# Reading a minibinder interface, mutation by mutation

The starting design is a helical minibinder of 81 residues, set against helices and loops of a STAS domain-containing protein from an Ignavibacteriota bacterium.

Starting design: MSIVDKIAERFIERALERGLIEDDDAVVIMIVKGLALGYLEDPDFEPDDMKYYFPGGDIEELYEVLKEVVEEVREEEEEEQ

Target: MENELFNKMENKEVKSNADFYLSRKRNRFRNLYDNATDNTIVMLEIERGTVYDAKDFYEYVSNLIENDKTRIIIDLENVYFLDSVFFGSLIKLLKLADKKLGYVKLIVDYNSKPELLSISNFEGIFEIYPNLYSALNTNKAI

In silico complex, binder last:
């Protein structure tokens, strides 16, 4: 007992740069399940959606979809930049959810959106809402 | 220039020439690069998958342009070796 506790304390106090990096990557994504609407809200704790995070992001959300969380809302409120690889991951998730008769909706705060991205092109591909409340309470059948 | 960049540039040029798309801004470039990556990585990519990149577009024609461009760029990459 005493030895195990002591060893746990030592392991917690000794962290390499690799351990710190991996811990930080682990906290990039969170989700919350809303029982009332059967939506799963995915929150991104990153500001730039790029190749660095695209694979891990796809795996995180695709695992939710494969476990029958097929109504996905992705909160991009903190995201100011997307590269083509991360965009490709978003498209793959949309395709995966559609195959399970679900959907992928995006939360994009138009007031903070970078002017480099054309919002109209995103609205042509994804259902986009300005906040979570509207994303949960609006169905655009068309 | 990467193979994805070459495909994207040529796809956009040809799709514009054929009237299949109307814009070549930064967002369109990002979408087409995502398309090129998706096509190259997915052996089961289908013509109907074009709808996720160009909703409401001329899906079959856009898919044919993609196939043409990918084949051309691949052949050029082989000849450079």
């Amino acid at each position: 007992m005493e030895n195990e506790l002591f060893n746990k304390m030592e392991n917690k106090e000794v962290k390499s740069n690799a351990d710190f990096y991996l811990s930080r990557k682990r906290n990039r994504f969170r989700n919350l399940y809303d029982n009332a609407t059967d939506n799963t809200i995915v929150m991104l704790e990153i500001e730039r959606g790029t190749v660095y995070d695209a694979k891990d992001f796809y795996e995180y959300v695709s695992n939710l979809i494969e476990n029958d969380k097929t109504r996905i809302i992705i909160d991009l409120e903190n995201v100011y930049f997307l590269d083509s690889v991360f965009f490709g991951s978003l498209i793959k998730l949309l395709k995966l959810a559609d195959k399970k008769l679900g959907y992928v909706k995006l939360i994009v705060d138009y007031n903070s959106k970078p002017e480099l991205l054309s919002i109209s092109n995103f609205e042509g591909i994804f259902e986009i809402y300005p906040n979570l409340y509207s994303a949960l309470n609006t169905n655009k059948a068309i | 220039m990467s193979i994805v960049d070459k495909i994207a540039e040529r796809f956009i040029e040809r799709a514009l020439e054929r009237g299949l798309i109307e814009d070549d801004d930064a967002v369109v470039i990002m979408i087409v690069k995502g398309l090129a990556l998706g096509y190259l990585e997915d052996p089961d990519f289908e013509p109907d998958d074009m709808k996720y990149y160009f909703p409401g577009g001329d899906i079959e024609e856009l898919y044919e342009v993609l196939k043409e461009v990918v084949e051309e760029v691949r052949e050029e990459e082989e000849e450079e070796q």

On the binder's second helix, Val27 meets target Ser118 and Asn121, Met30 and Ile31 share target Phe87, and Lys33 and Leu37 rest on target Ser84 and Val85, respectively. From the third helix, Tyr52 and Tyr53 lie along the target stretch from Ile91 to Asp98. Binder Asp42 and Asp49 form salt bridges with target Lys95.

Nothing here is measured in a lab: every structure and every effect comes from a computed prediction. Each mutant is compared with the template, the best design so far. In what follows, residues numbered 82 or higher belong to the target, and lower numbers to the binder.

## 1. p.Val27Gln and p.Ile31Met

With p.Val27Gln and p.Ile31Met together, predicted affinity decreases sharply. Gln27 hydrogen-bonds to target Ser118 and shifts its packing to Ile119 and Ser120, while Met31 keeps Phe87 but loses Ile125. The longer side chains may fit poorly here despite the new hydrogen bond, though neither can be blamed alone.

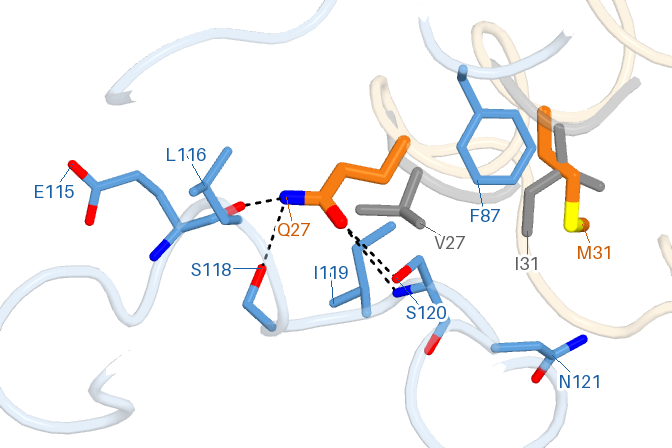
The mutations p.Val27Gln and p.Ile31Met near target Phe87 and Ser118 to Asn121, with old side chains gray, new ones orange and target residues blue. Here and below, any dashes link polar atoms that lie close in one sampled model; only those that persist from model to model count as bonds in the text.

## 2. p.Glu75Lys

The charge reversal p.Glu75Lys leaves predicted affinity about the same. This site on the fourth helix makes no lasting target contact with either side chain, which probably explains the indifference. The template is unchanged.

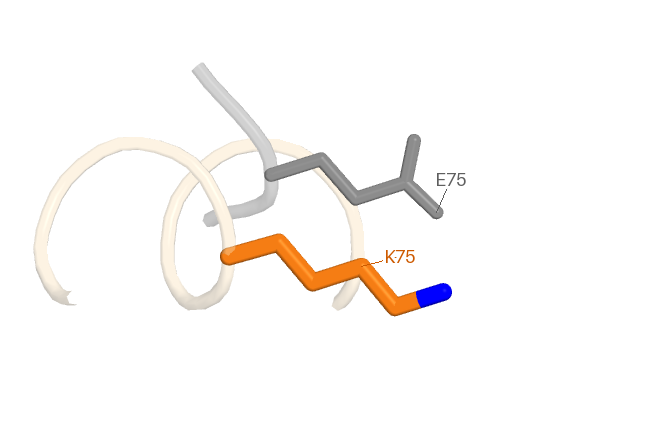
The site of p.Glu75Lys, with no target residue near enough to draw.

## 3. p.Tyr52Glu

The calculation strongly disfavors p.Tyr52Glu. Tyr52 lies against target Leu94, Lys95 and Asp98 and hydrogen-bonds to Asp98, whereas the mutant cannot be placed reliably. Glutamate removes the aromatic surface and would bring a negative charge near Asp98, both plausible costs.

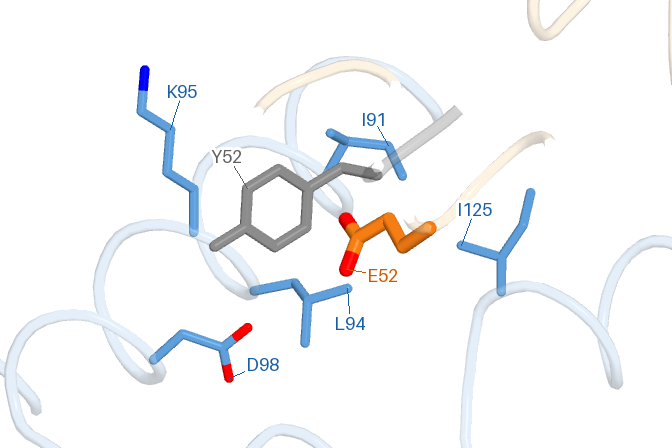
The p.Tyr52Glu mutant laid onto the template's pose, beside target Leu94, Lys95 and Asp98.

## 4. p.Ala26Lys and p.Ile31Val

Combining p.Ala26Lys with p.Ile31Val is roughly neutral in the calculation, and neither is kept. Position 26 stays out of steady contact, and the shorter Val31 holds target Phe87 but gives up Ile125. Elsewhere, Val27 reaches Ile119 and Asp49 gains a salt bridge to Lys99, so gains may offset the loss.

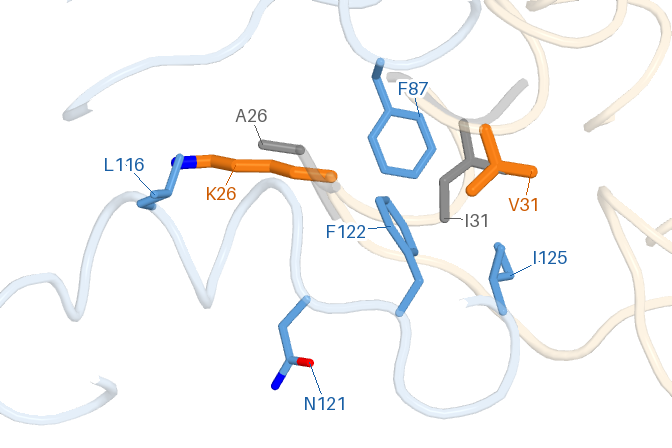
The pair p.Ile31Val and p.Ala26Lys, with target Phe87, Leu116 and Ile125.

## 5. p.Asp25Tyr and p.Asp49Glu

Together, p.Asp25Tyr and p.Asp49Glu are expected to hurt a great deal. Loop position 25 has no stable target contact before or after, and Glu49 retains aspartate's packing and salt bridge with target Lys95. The contacts do not explain this result.

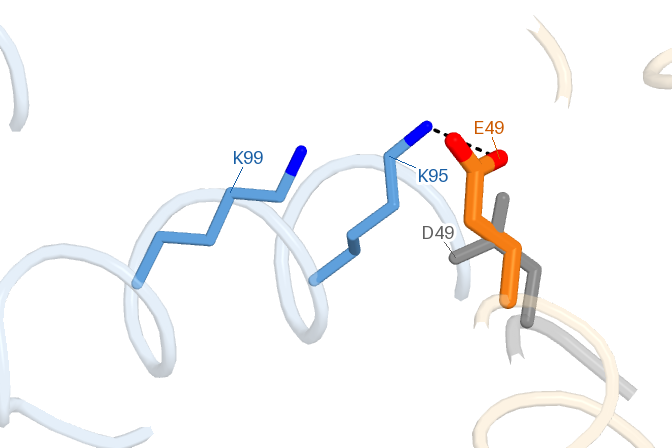
A view of p.Asp49Glu with target Lys95 and Lys99.

## 6. p.Tyr52Asn and p.Pro55Val

The mutant carrying p.Tyr52Asn and p.Pro55Val shows a large decrease in predicted affinity. In the template, Tyr52 covers a target helix and the loop residue Pro55 touches Gly124 and Ile125; afterward, the binder's placement is uncertain. Losing the ring is a likely cause, as in mutant 3, but losing proline's rigidity could contribute.

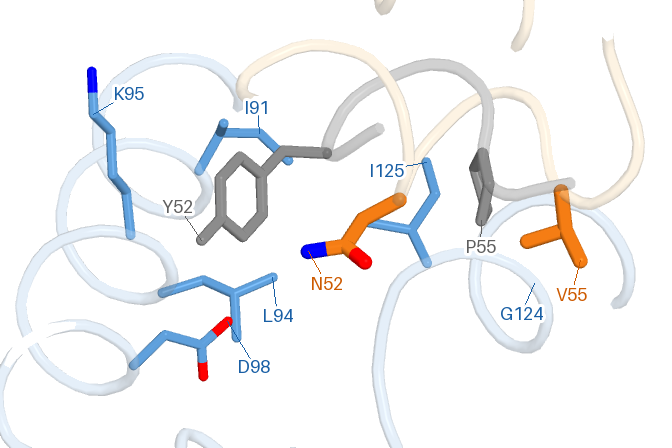
The p.Tyr52Asn and p.Pro55Val mutant laid onto the template's pose, near target Leu94, Asp98, Gly124 and Ile125.

## 7. p.Leu37Phe

On its own, p.Leu37Phe decreases predicted affinity. Both side chains sit against target Val85, so the partner is the same. A broad, rigid ring may simply match that small residue less well than leucine does.

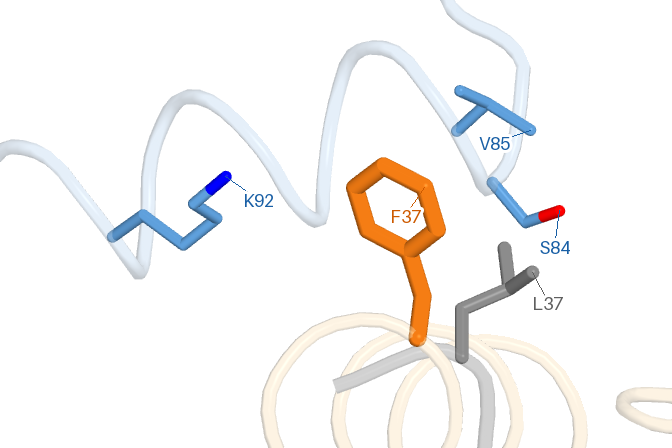
The mutation p.Leu37Phe beside target Ser84, Val85 and Lys92.

## 8. p.Ala26Leu

The mutation p.Ala26Leu is disfavored by the calculation. Neither alanine nor leucine at this second-helix site engages the target consistently, so the contacts leave the cause open.

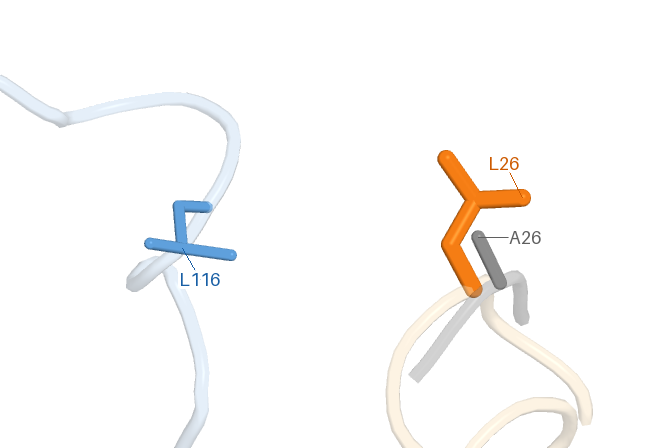
A view of p.Ala26Leu with target Leu116.

## 9. p.Lys33Arg and p.Leu37Phe

Predicted affinity decreases steeply when p.Lys33Arg accompanies p.Leu37Phe. The original residues rest on target Ser84 and Val85, but the mutant yields no dependable arrangement. The loss exceeds that from Phe37 alone, suggesting that arginine's bulkier tip adds a penalty, at least in this pairing.

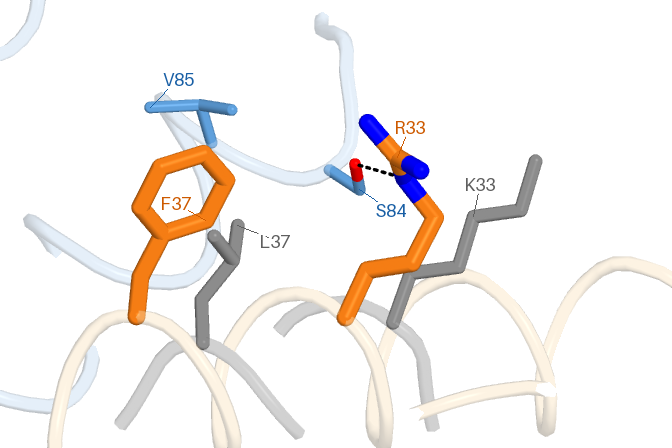
The pair p.Leu37Phe and p.Lys33Arg, with target Ser84 and Val85.

## 10. p.Leu37Phe and p.Tyr52Asp

Pairing p.Leu37Phe with p.Tyr52Asp is heavily disfavored by the calculation. The template's contacts with target Val85, Leu94, Lys95 and Asp98 give way to an uncertain placement. Phe37 is already a liability, and aspartate probably adds to it by replacing a broad ring with a short acid near Asp98.

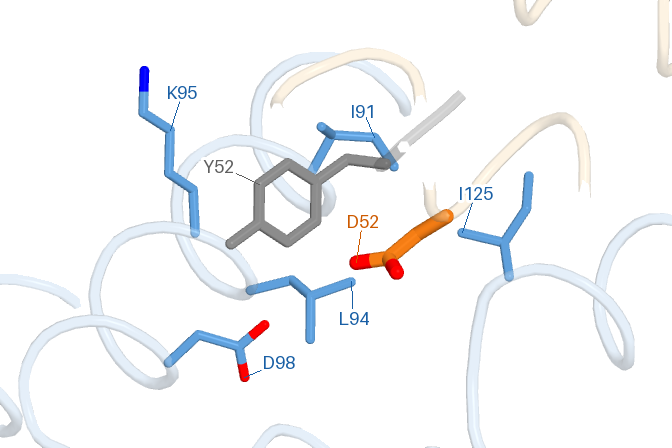
The mutation p.Tyr52Asp laid onto the template's pose, near target Leu94, Lys95 and Asp98.

## 11. p.Leu37Met and p.Glu41Phe

With p.Leu37Met and p.Glu41Phe, predicted affinity holds roughly level, and the template stays. Flexible Met37 touches target Ser84 as well as Val85, while Phe41 loses glutamate's glancing contact with Lys92. The Asp42 salt bridge to Lys95 disappears, but a backbone hydrogen bond from binder Asp44 to that lysine may compensate.

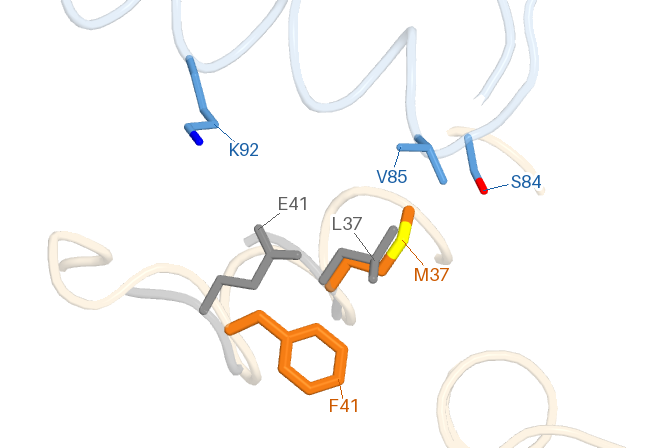
The mutations p.Leu37Met and p.Glu41Phe near target Ser84, Val85 and Lys92.

## 12. p.Met30Glu

The mutation p.Met30Glu is expected to hurt badly. Met30 nestles against target Ser84, Phe87 and Phe122. Glu30 leaves both rings, lying against Asp83 and Ser84 and hydrogen-bonding to the Ser84 backbone, while Val27 loses Asn121. A polar bond seems poor payment for the hydrophobic packing lost.

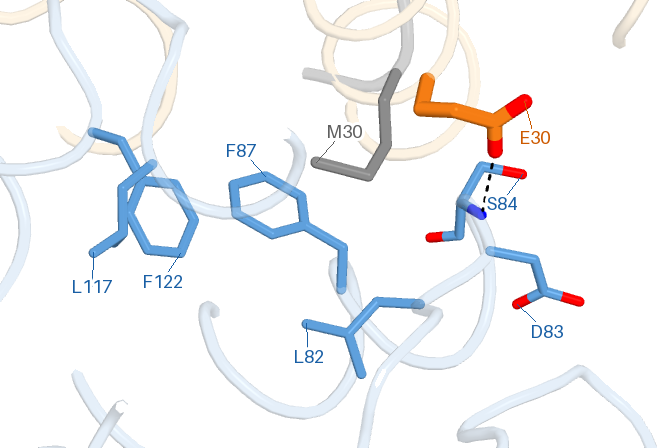
The mutation p.Met30Glu among target Asp83, Ser84, Phe87 and Phe122.

## 13. p.Val27Gly and p.Lys33Gln

With p.Val27Gly and p.Lys33Gln, predicted affinity increases, and both enter the template. Where valine pressed on target Ser118 and Asn121, Gly27 only grazes that region. Gln33 keeps lysine's contact with Ser84 and adds a hydrogen bond to it. Relief of crowding, the new bond or both could be responsible.

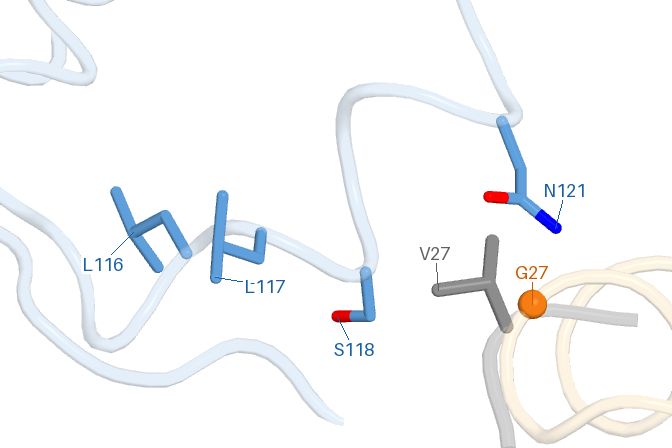
A view of p.Val27Gly with target Leu116, Leu117, Ser118 and Asn121.

## 14. p.Ile31Thr

The calculation favors p.Ile31Thr, which is carried forward. In the template, Ile31 leans on target Phe87, Phe122 and Ile125; Thr31 merely brushes Phe87, Asn121 and Ile125. Met30 trades Phe122 for Ile119 and Ser120, Asp49 gains a salt bridge to Lys99, and Pro55 loses Gly124. The smaller, more polar side chain may help indirectly, by letting the interface resettle.

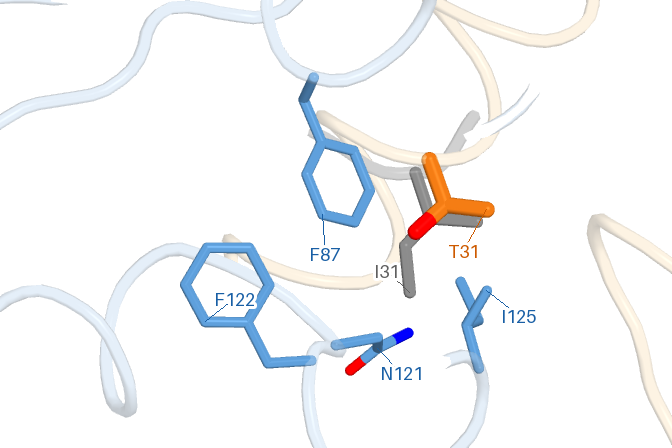
The mutation p.Ile31Thr beside target Phe87, Asn121, Phe122 and Ile125.

## 15. p.Asp42Met

A large decrease in predicted affinity follows p.Asp42Met. This loop position exchanges its salt bridge to target Lys95 for packing against Lys92. Asp49 also loses Lys99, and Met30 loses Ser120. A neutral side chain appears ill suited to this lysine-rich surface.

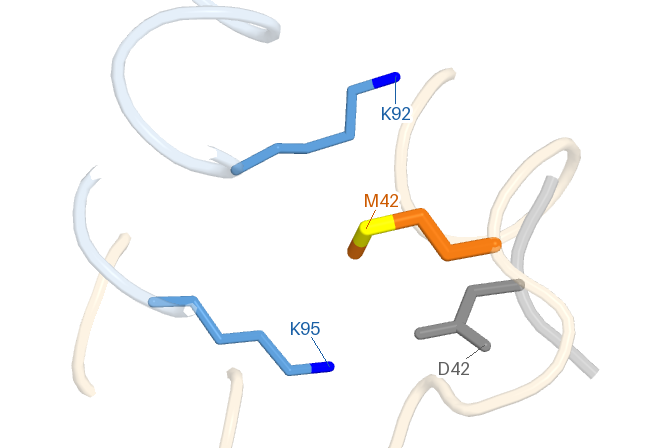
A view of p.Asp42Met with target Lys92 and Lys95.

## 16. p.Val28Leu and p.Asp42Glu

The combination of p.Val28Leu and p.Asp42Glu is expected to hurt. Glu42 preserves the salt bridge to target Lys95 and also touches Lys92, while position 28 makes no steady contact either way. Keeping the charge may explain why the loss is milder than with Met42, but the contacts do not show which mutation causes it.

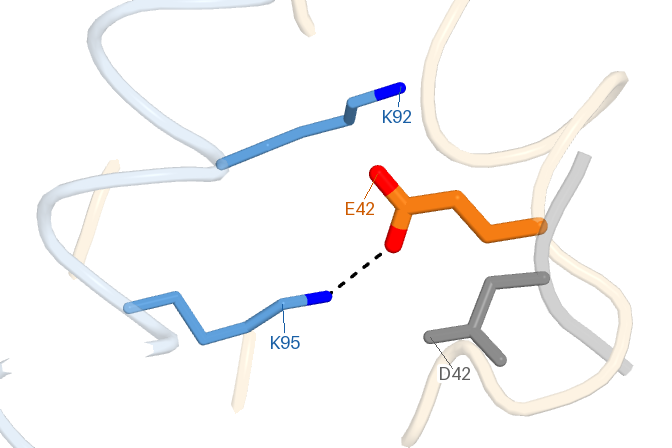
The mutation p.Asp42Glu near target Lys92 and Lys95.

## 17. p.Gly27His and p.Lys51Met

Introducing p.Gly27His with p.Lys51Met greatly decreases predicted affinity. His27 presses on target Ser120 and Asn121, which glycine only skims, and Met51 loses lysine's faint contact with Asp98. As in mutant 1, bulk at position 27 is a suspect, although a second mutation again clouds the inference.

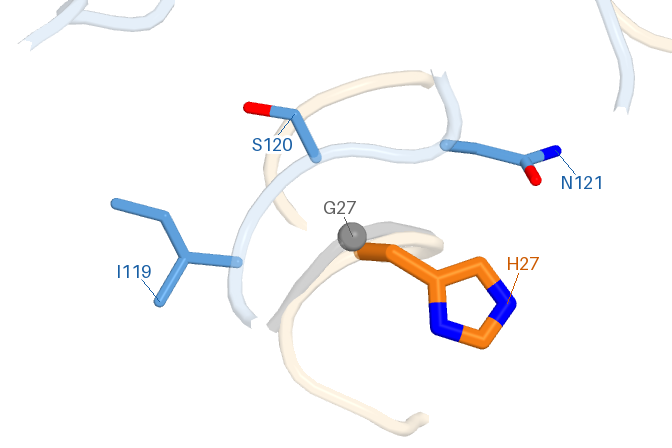
The mutation p.Gly27His beside target Ile119, Ser120 and Asn121.

## 18. p.Asp42Ile

The mutation p.Asp42Ile is strongly disfavored by the calculation. Ile42 forfeits the salt bridge to target Lys95 and hardly reaches Lys92. Thr31 gains a hydrogen bond to Asn121, while Met30 loses Ser120. Read alongside Met42, this suggests that the negative charge matters here.

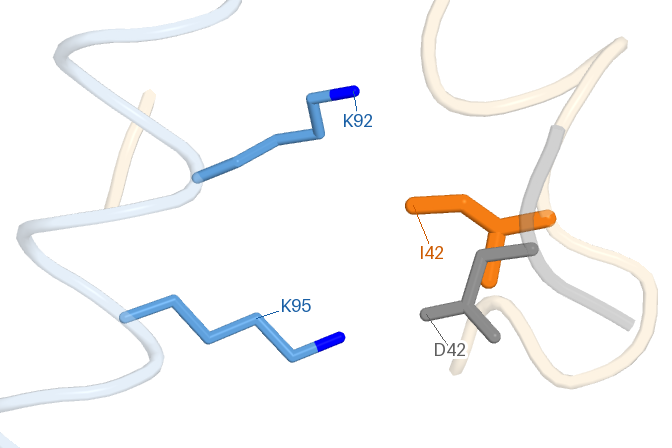
A view of p.Asp42Ile with target Lys92 and Lys95.

## 19. p.Ile21Leu and p.Gly38Asn

Together, p.Ile21Leu and p.Gly38Asn are expected to help, and both join the template. Gly38 has no steady partner, whereas Asn38 extends from the second helix to target Gly88 and Lys92 and hydrogen-bonds to the Gly88 backbone. Lacking a side chain, a target glycine leaves its backbone accessible to such an amide. Loop position 21 remains out of contact, making Asn38 the likelier contributor, though it is not tested alone.

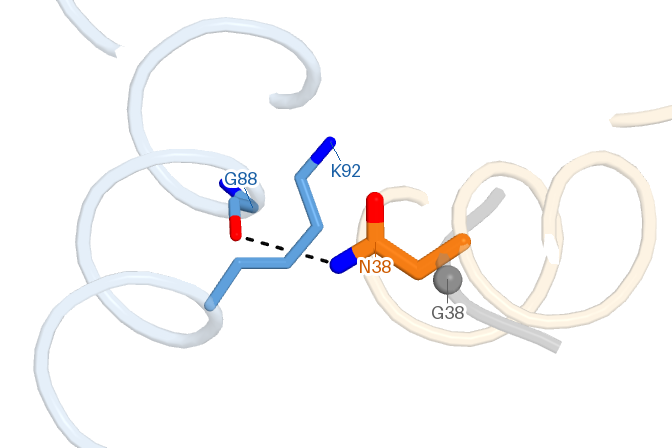
The mutation p.Gly38Asn beside target Gly88 and Lys92.

## The resulting design

Mutant 19 is the best overall, carrying p.Ile21Leu, p.Val27Gly, p.Ile31Thr, p.Lys33Gln and p.Gly38Asn. The calculation favors it over the start by a wide margin and models its interface with confidence.

Final design: MSIVDKIAERFIERALERGLLEDDDAGVIMTVQGLALNYLEDPDFEPDDMKYYFPGGDIEELYEVLKEVVEEVREEEEEEQ

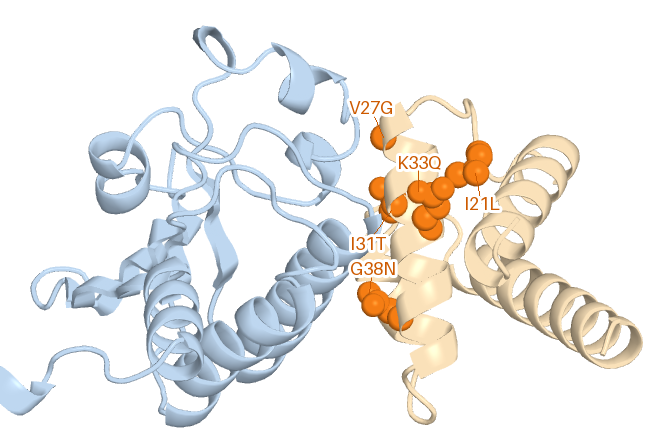
The whole final complex, with the target pale blue, the binder pale orange and side chains that differ from the start as orange spheres.

## What this target wants from a binder

The predictions favor hydrophobic packing supported by well-placed polar groups. Binder Met30 covers target Phe87 and Ile119 along with Asp83 and Ser84, and aromatic Tyr52 spans Leu94 and Lys95 while hydrogen-bonding to Asp98. Target Val85 suits leucine, or perhaps methionine, at position 37. Tyr53 on Ile91 and Pro55 on Ile125 complete the packing, although neither is probed alone.

The target's lysines are best met, in these models, by aspartates: Asp42 pairs with Lys95, and Asp49 with Lys95 and Lys99. The favored design also has amides at Gln33, against Ser84, and Asn38, bonded to the Gly88 backbone. Gln33's earlier hydrogen bond is absent from the final model, where Asp25 makes one to Ser120. Small residues at positions 27 and 31 appear to suit the region around target Asn121.

The predictions argue against an acid at position 30, short polar or acidic replacements for Tyr52, phenylalanine at 37, leucine at 26 and hydrophobic residues at 42. Less certainly, because the evidence comes from paired mutations, they also discourage bulk at position 27.